Side-chain swaps in a minibinder against GldD

The target was the gliding motility lipoprotein GldD from Bacteroidota.

Target sequence: MKKNRYIFGLALLFISAMVACKPETIMPKPRGYFKIDLPEQHTYRTFDSTGFPFTFEYPVYGNVVQDLNLIKEEKEPYWINVSFPSVNAMVYLSYKVIAPGADLNNLVIESYKLTNAHNKKADFIEAPPFTTKSGLEGVFYTVGGNAASVYQFYVTDKSKHFIRGSLYFNSTPNADSIAPAAAFLRKDIEHLIETLKFR

Starting binder sequence: MVRSLIESAAAAVREFGFPENEDSKAELRYLYRNLIRQAIEESPGDEQAARDVEDQFLEELGEPFSDEERERLRAAGERIYDEHNS

Here is the predicted structure of the unmutated complex.
Amino acid sequence: MKKNRYIFGLALLFISAMVACKPETIMPKPRGYFKIDLPEQHTYRTFDSTGFPFTFEYPVYGNVVQDLNLIKEEKEPYWINVSFPSVNAMVYLSYKVIAPGADLNNLVIESYKLTNAHNKKADFIEAPPFTTKSGLEGVFYTVGGNAASVYQFYVTDKSKHFIRGSLYFNSTPNADSIAPAAAFLRKDIEHLIETLKFR
Amino acid sequence: MVRSLIESAAAAVREFGFPENEDSKAELRYLYRNLIRQAIEESPGDEQAARDVEDQFLEELGEPFSDEERERLRAAGERIYDEHNS
């Protein structure tokens, strides 16, 4: 089951710090019992770059960035990241055009294989399907267990456009406070998905 | 029916091994580069931290890649590290 451990292996450094380190420095401390520098509100701005086959809303504390060498080497000009420096996290977005007649089943299978590669010794993977109000469909994956949750998803119009997204946090030995940030970000990722439009 | 794509995909993936197609390998290359970049940003100046991420990725997720492809991944990782420190 090597595939089920691979993302967990890298995220294990990241995730076990979140789970194994439920620090108890929060005890009756004078001021800072637990501190995450999260925004107080979920406020959004729009990504709408000319020539992109999609638009979405993302949180104002995020930055859309692109790995120029990656997109050139892979010939994938619409792959972007949404960086969240304040919480040391990033969403990777990949985009694919569904070729007529064949590729949706394969894209869905491969998305599940990639997510399931994290599933070795995790207690469970939750994979609820969803439909946005605009009629896009997808699956939102949550990996549970002794590691902090890693969110992955795909979204498609089932005819032409397919996006896969993955949320990762930077690994730190003392990232015990990541769990509140992950919960906060889940709401913003769900908003991104809900506002996603293909054109 | 509506569940046919998802149910077929889930069942097939439970019975399949590693991803084989080029799209999945491209997704893994994407992940590789981003995880290295994150490691560098978290531990600036700690080249070993980035190298540890590379080694773990290739050990756990490297099976789809030939030796030549793994060498190209490591070269990309070195480039990312050098760009961060320039």
């Amino acid at each position: 089951m090597k595939k089920n451990r691979y993302i967990f292996g890298l995220a294990l450094l990241f995730i076990s710090a979140m789970v194994a380190c439920k620090p108890e420095t929060i005890m009756p401390k004078p001021r800072g019992y637990f501190k995450i520098d999260l925004p107080e509100q979920h406020t959004y701005r729009t990504f709408d770059s000319t020539g992109f086959p999609f638009t979405f809303e993302y949180p104002v504390y995020g930055n859309v960035v692109q790995d120029l060498n990656l997109i050139k080497e892979e010939k994938e000009p619409y792959w972007i990241n949404v960086s969240f420096p304040s919480v040391n996290a990033m969403v990777y977005l990949s985009y694919k055009v569904i070729a007529p007649g064949a590729d949706l089943n394969n894209l869905v299978i491969e998305s599940y294989k990639l997510t399931n590669a994290h599933n070795k010794k995790a207690d469970f993977i939750e994979a609820p399907p969803f439909t946005t109000k605009s009629g896009l469909e997808g699956v939102f994956y949550t990996v549970g267990g002794n590691a902090a949750s890693v969110y992955q998803f795909y979204v498609t119009d089932k005819s032409k456009h397919f996006i896969r997204g993955s949320l990762y946090f930077n690994s730190t030995p003392n990232a015990d406070s990541i769990a509140p940030a992950a919960a906060f970000l889940r709401k913003d990722i769900e908003h991104l998905i809900e506002t996603l439009k293909f054109r | 029916m509506v569940r046919s794509l998802i149910e077929s995909a889930a069942a097939a993936v439970r019975e399949f091994g590693f991803p084989e197609n080029e799209d999945s390998k491209a997704e893994l290359r994407y992940l590789y580069r981003n995880l290295i970049r994150q490691a560098i940003e978290e531990s600036p100046g700690d080249e070993q931290a980035a190298r540890d991420v590379e080694d773990q990725f290739l050990e756990e997720l490297g099976e789809p890649f030939s030796d030549e492809e793994r060498e190209r991944l490591r070269a990309a990782g070195e480039r990312i590290y050098d760009e961060h420190n320039s």

All structures and changes in binding described here were computed, not measured.

Design 1 carried p.Asp23Ser in the binder's second helix, where the aspartate had formed a salt bridge with target Lys96. The starting binder was matched in predicted binding and remained the current lead. Ser23 still lay against Lys96, suggesting that the salt bridge was dispensable, although a different pose complicated the comparison.

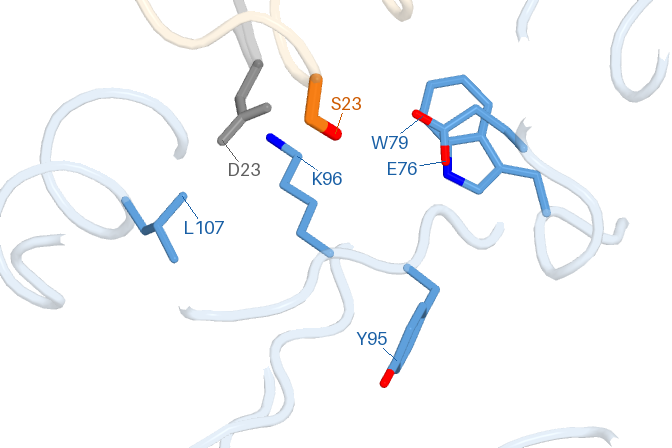
p.Asp23Ser near target Glu76, Trp79 and Lys96, with the old side chain gray, the new one orange and target residues blue. Only one of the repeated predictions is pictured each time, with dashes for its possible hydrogen bonds; the text follows the consensus of the predictions, so the two can differ.

Design 2 combined p.Leu5Glu, p.Ala9Leu, p.Tyr30Arg and p.Asn34His. On the target, Leu5 had grazed Asn105, Ala9 had touched Ile109, and Asn34 had rested on Tyr92. Tyr30 had lain against target Leu70, Trp79, Tyr92 and Ser94, with hydrogen bonds to Asn81 and the nearby backbone. Predicted affinity improved greatly, and this became the current lead.

In a shifted pose, Glu5 met target Ala148 and Leu9 met Ala117. Arg30 kept most of the tyrosine's contacts, while His34 hydrogen-bonded to target Tyr92 and reached Tyr168. A closer fit along both binder helices may have helped, but no swap could be credited separately.

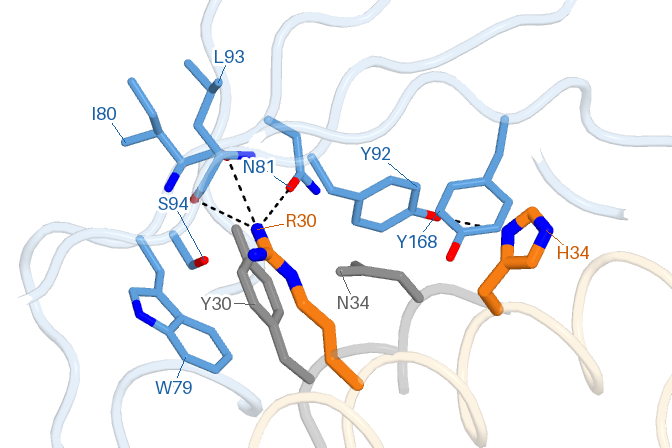
p.Tyr30Arg and p.Asn34His beside target Trp79, Asn81, Tyr92 and Tyr168.

Design 3 introduced p.Asp23Ser, p.Gln38Arg and p.Gln48Glu. In the current lead, Asp23 had paired with target Lys96 but also sat near the like-charged Glu76. Gln38 had touched target Ser171, and Gln48 had no steady partner. With these swaps, modelled binding was enhanced, and all three were carried forward.

Ser23 hydrogen-bonded to target Lys96, Arg38 lay against Asn170 and Ser171, and Glu48 stayed free. The binder's loop at Glu20 and Asn21 also gained hydrogen bonds to target Glu110 and Asn106. Relief of charge repulsion and a better-seated loop were plausible contributors.

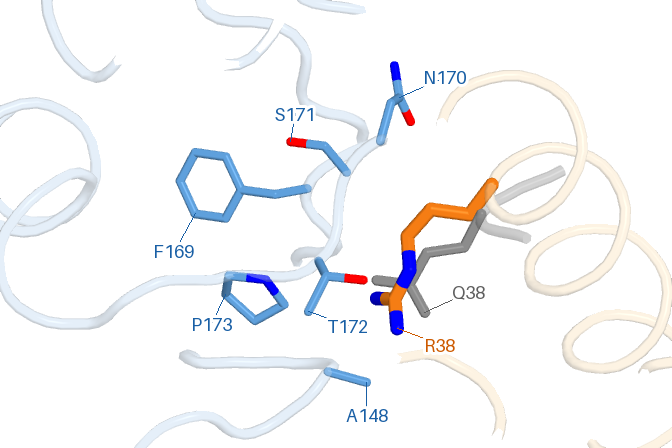
p.Gln38Arg beside target Asn170, Ser171 and Thr172.

Design 4 made the swaps p.Met1Asp, p.Ser23Glu, p.Ser24Leu and p.His34Ala. Met1 had brushed target Thr172, while Ser23, Ser24 and His34 had hydrogen-bonded to target Lys96, Glu110 and Tyr92, respectively. The combination appeared in the model to compromise binding severely and was dropped.

The pose shifted and Asp1 had no partner. Glu23 formed a salt bridge with target Lys96, but Leu24 and Ala34 only skimmed Glu110 and Tyr92. Neither side chain can hydrogen-bond, which may explain part of the loss.

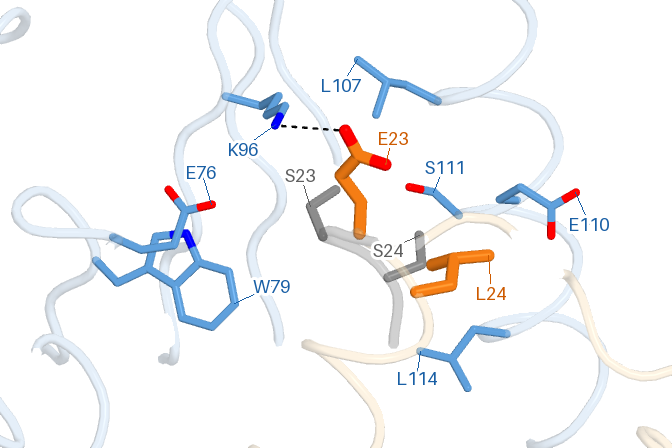
p.Ser24Leu and p.Ser23Glu near target Glu76, Lys96 and Glu110.

Design 5 tested p.Arg37Lys, replacing a second-helix arginine that had formed a salt bridge with target Asp67. There was reason to expect weaker binding, and the current lead stood. Lys37 made no steady contact, and hydrogen bonds from binder Asn21, Ser23 and Arg30 disappeared. Arginine's longer reach and forked tip probably held the carboxylate more reliably.

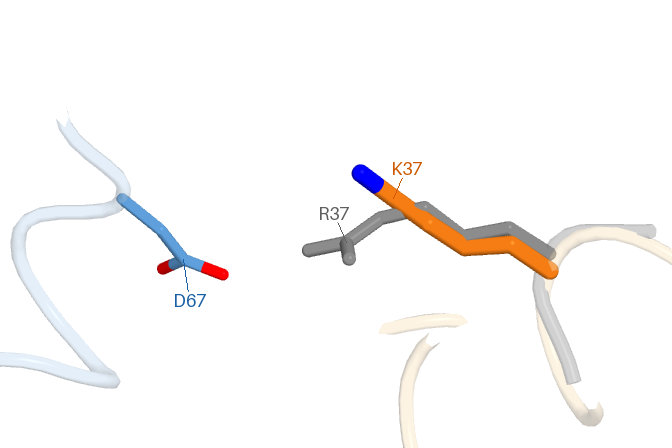
p.Arg37Lys with target Asp67.

Design 6 combined p.Asn21Arg, p.Glu27Val and p.Arg38Lys. Asn21 had hydrogen-bonded to target Asn106 and Glu110, and Arg38 had rested on Asn170 and Ser171. Glu27 had formed salt bridges with target Lys96 and Arg164 and a hydrogen bond with Ser94. Under these swaps, predicted binding was worse, and none was kept.

Val27 retained only packing against target Trp79 and Leu114. Arg21 paired with target Asp103 but approached the positive Lys96, and Lys38 moved toward Thr172. Removing an acid from between basic residues was a likely cost, though it was not tested alone.

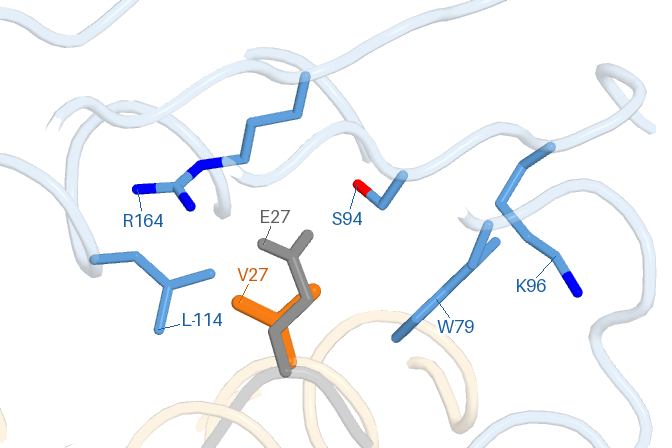
p.Glu27Val among target Trp79, Ser94, Lys96, Leu114 and Arg164.

Design 7 carried p.Asn21Glu alone, at the loop residue bonded to target Asn106 and Glu110. It equalled the current lead in computed binding and did not replace it. Glu21 lost the bond to Asn106 but touched target Leu107 and kept the backbone hydrogen bond to Glu110. The backbone may therefore have mattered more than the amide side chain.

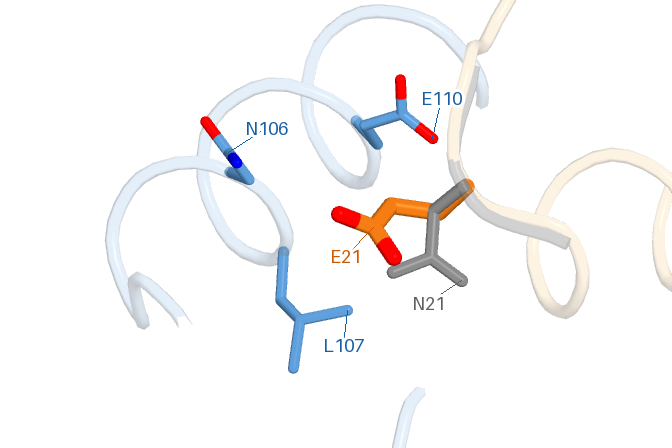
p.Asn21Glu near target Asn106, Leu107 and Glu110, with the old binder laid onto the new pose.

Design 8 introduced p.Glu41Pro in the second helix, where the glutamate had lightly touched target Asn88 and Asn170. Predicted affinity worsened, and the swap was discarded. Pro41 had no steady partner, and binder Phe16 left target Tyr112. Because the original contacts were so light, proline's tendency to distort a helix seemed the likelier cause.

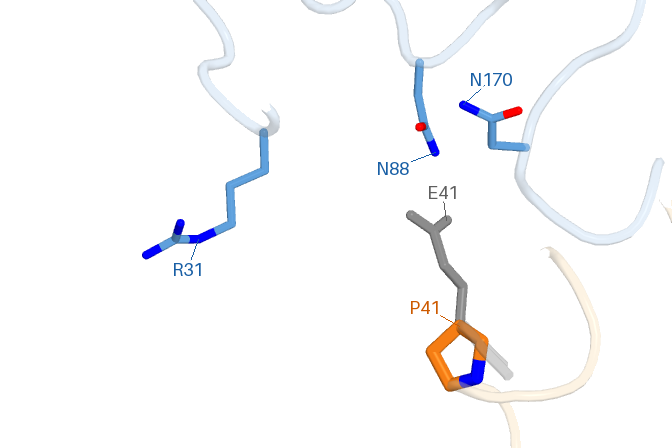
p.Glu41Pro near target Arg31, Asn88 and Asn170.

Design 9 tested p.Val13Phe in the first helix, where the valine had only just reached target Ala117. With the swap applied, modelled binding was enhanced, and this became the current lead. Phe13 settled against Leu114 and Ala117 on a target helix. The larger ring probably covered nonpolar surface beyond valine's reach, outweighing the contacts that binder Phe16 lost with target Tyr112 and Asn116.

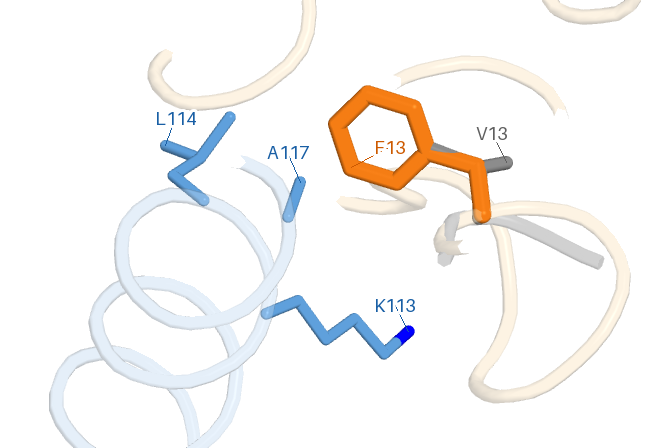
p.Val13Phe against target Lys113, Leu114 and Ala117.

Design 10 combined p.Phe18Asp, p.Ser23Asp, p.Ser24Ala and p.Glu41Ala. Phe18 had made a backbone hydrogen bond with target Lys113, while Ser23, Ser24 and Glu41 had hydrogen-bonded to target Lys96, Glu110 and Asn88, respectively. The set appeared in the prediction to compromise binding heavily and was not retained.

Asp23 restored the salt bridge with target Lys96, but the other swapped positions lost their hydrogen bonds. Binder Phe13 also left target Leu114 and Ala117. An acid in place of the loop's aromatic ring may have unsettled this region, although losing the Ser24 hydroxyl could also have contributed.

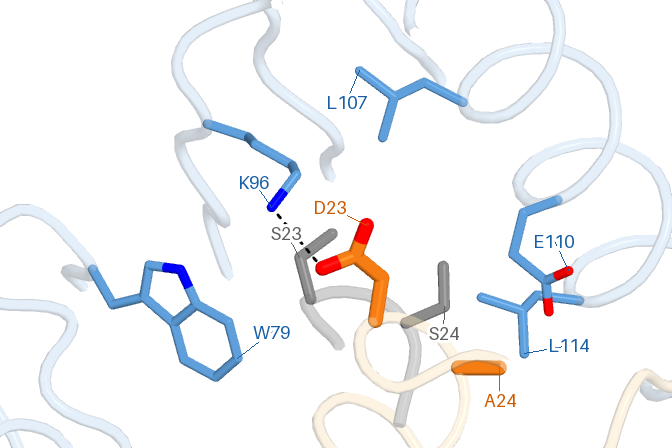
p.Ser23Asp and p.Ser24Ala near target Lys96, Leu107 and Glu110.

Design 11 restored a starting residue with p.Arg30Tyr. The arginine had lain against target Leu70, Trp79 and Tyr92 and hydrogen-bonded to Ser94. Much weaker binding was expected, so Arg30 stayed. Tyr30 reached target Tyr168 and Asn81 but lost Trp79 and Ser94, while binder Phe13, Glu20 and Asn21 also lost contacts. The rigid ring apparently suited this site less well than a slender, flexible chain.

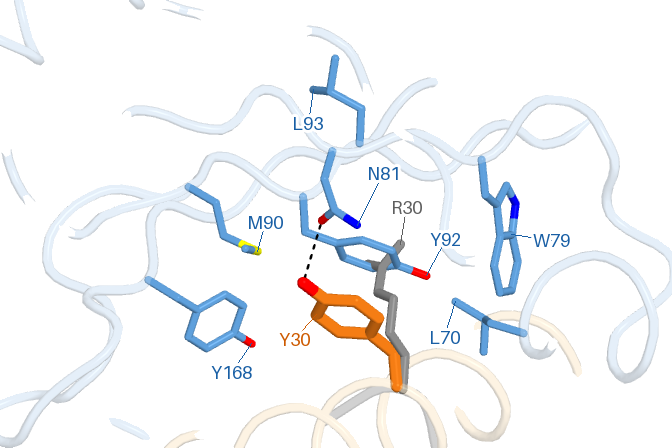
p.Arg30Tyr among target Leu70, Trp79, Asn81, Tyr92 and Tyr168.

Design 12 made the swaps p.Phe18Glu, p.Pro19Asn and p.Arg37Lys. Phe18 had bonded through its backbone to target Lys113, Pro19 had grazed Glu110, Lys113 and Leu114, and Arg37 had paired with Asp67. Under this combination, computed binding was far worse, and the current lead was unchanged.

This time Lys37 kept the salt bridge. Glu18 and Asn19 had no steady partners, however, and binder Leu9 and Phe13 lost packing against the target helix. As in design 10, an acid at position 18 accompanied disruption of the first helix's contacts, suggesting that the loop helped position that helix.

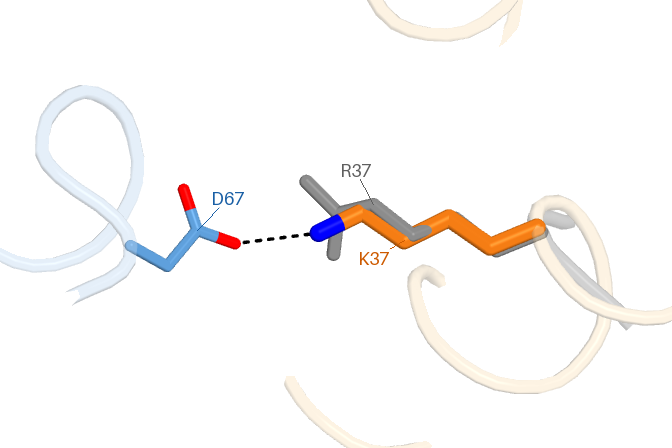
p.Arg37Lys beside target Asp67.

Design 13 carried p.Arg79Val in the fourth helix, where the arginine had formed a salt bridge with target Glu73. It matched the current lead in predicted binding and was not adopted. Val79 touched target Asn69, and binder Arg33 also lost its pairing with Glu73. Salt bridges to that glutamate apparently contributed little.

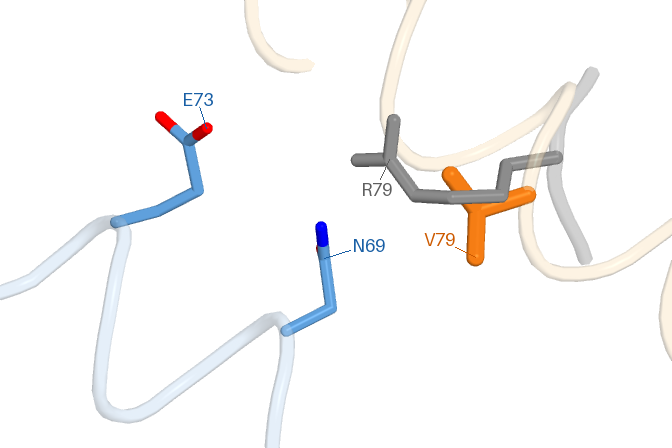
p.Arg79Val near target Asn69 and Glu73.

Design 14 combined p.Met1Leu, p.Phe18Tyr and p.Arg30Met. Met1 had brushed target Thr172, Phe18 had bonded to Lys113, and Arg30 had packed against Leu70, Trp79 and Tyr92 while bonding to Ser94. Predicted affinity was maintained, and the current lead stayed in place.

Leu1 had no partner, and Tyr18 preserved the backbone bond. Met30 kept the arginine's packing without its hydrogen bond. Although the swaps were made together, this suggested that a long, flexible chain mattered more than charge at position 30.

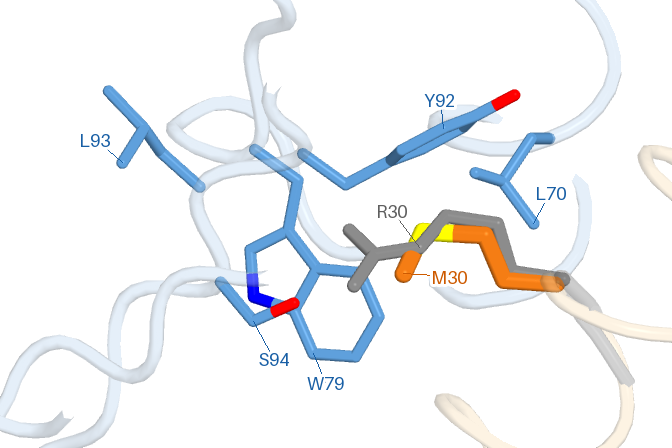
p.Arg30Met among target Leu70, Trp79, Tyr92 and Ser94.

Design 15 tested p.Arg79Gly, removing the side chain that had paired with target Glu73. Modelled binding was maintained, and the swap was not carried forward. Gly79 made no steady contact, supporting the inference that this position added little to the interface.

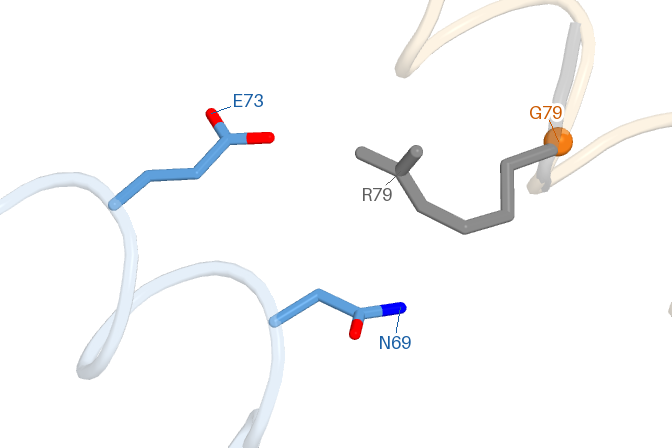
p.Arg79Gly near target Asn69 and Glu73.

The best binder overall was design 9, predicted to bind far better than the starting one. It carried p.Leu5Glu, p.Ala9Leu, p.Val13Phe, p.Asp23Ser, p.Tyr30Arg, p.Asn34His, p.Gln38Arg and p.Gln48Glu.

Final binder sequence: MVRSEIESLAAAFREFGFPENESSKAELRRLYRHLIRRAIEESPGDEEAARDVEDQFLEELGEPFSDEERERLRAAGERIYDEHNS

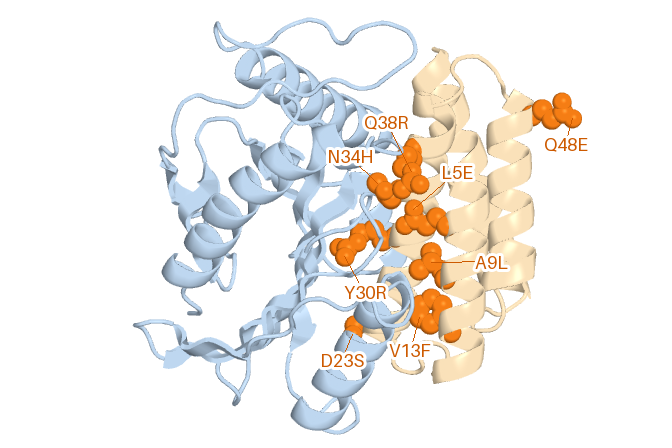
The whole final complex, with the target pale blue, the binder pale orange and side chains differing from the start as orange spheres.

Against GldD, the predictions favored a large nonpolar residue at binder position 13 to cover target Leu114 and Ala117, a long, flexible one at 30 against Leu70, Trp79 and Tyr92, and arginine at 37 facing Asp67. Evidence from combined swaps also supported leucine at 9, an aromatic ring at 18, serines at 23 and 24 for target Lys96 and Glu110, glutamate at 27 between Lys96 and Arg164, and histidine at 34 beside Tyr92. Binder position 21 tolerated glutamate, and position 79 needed no side chain. The predictions disfavored tyrosine at 30, lysine at 37 and proline at 41 and, less certainly, acids at 18 or the loss of polar groups at 24, 27 and 34.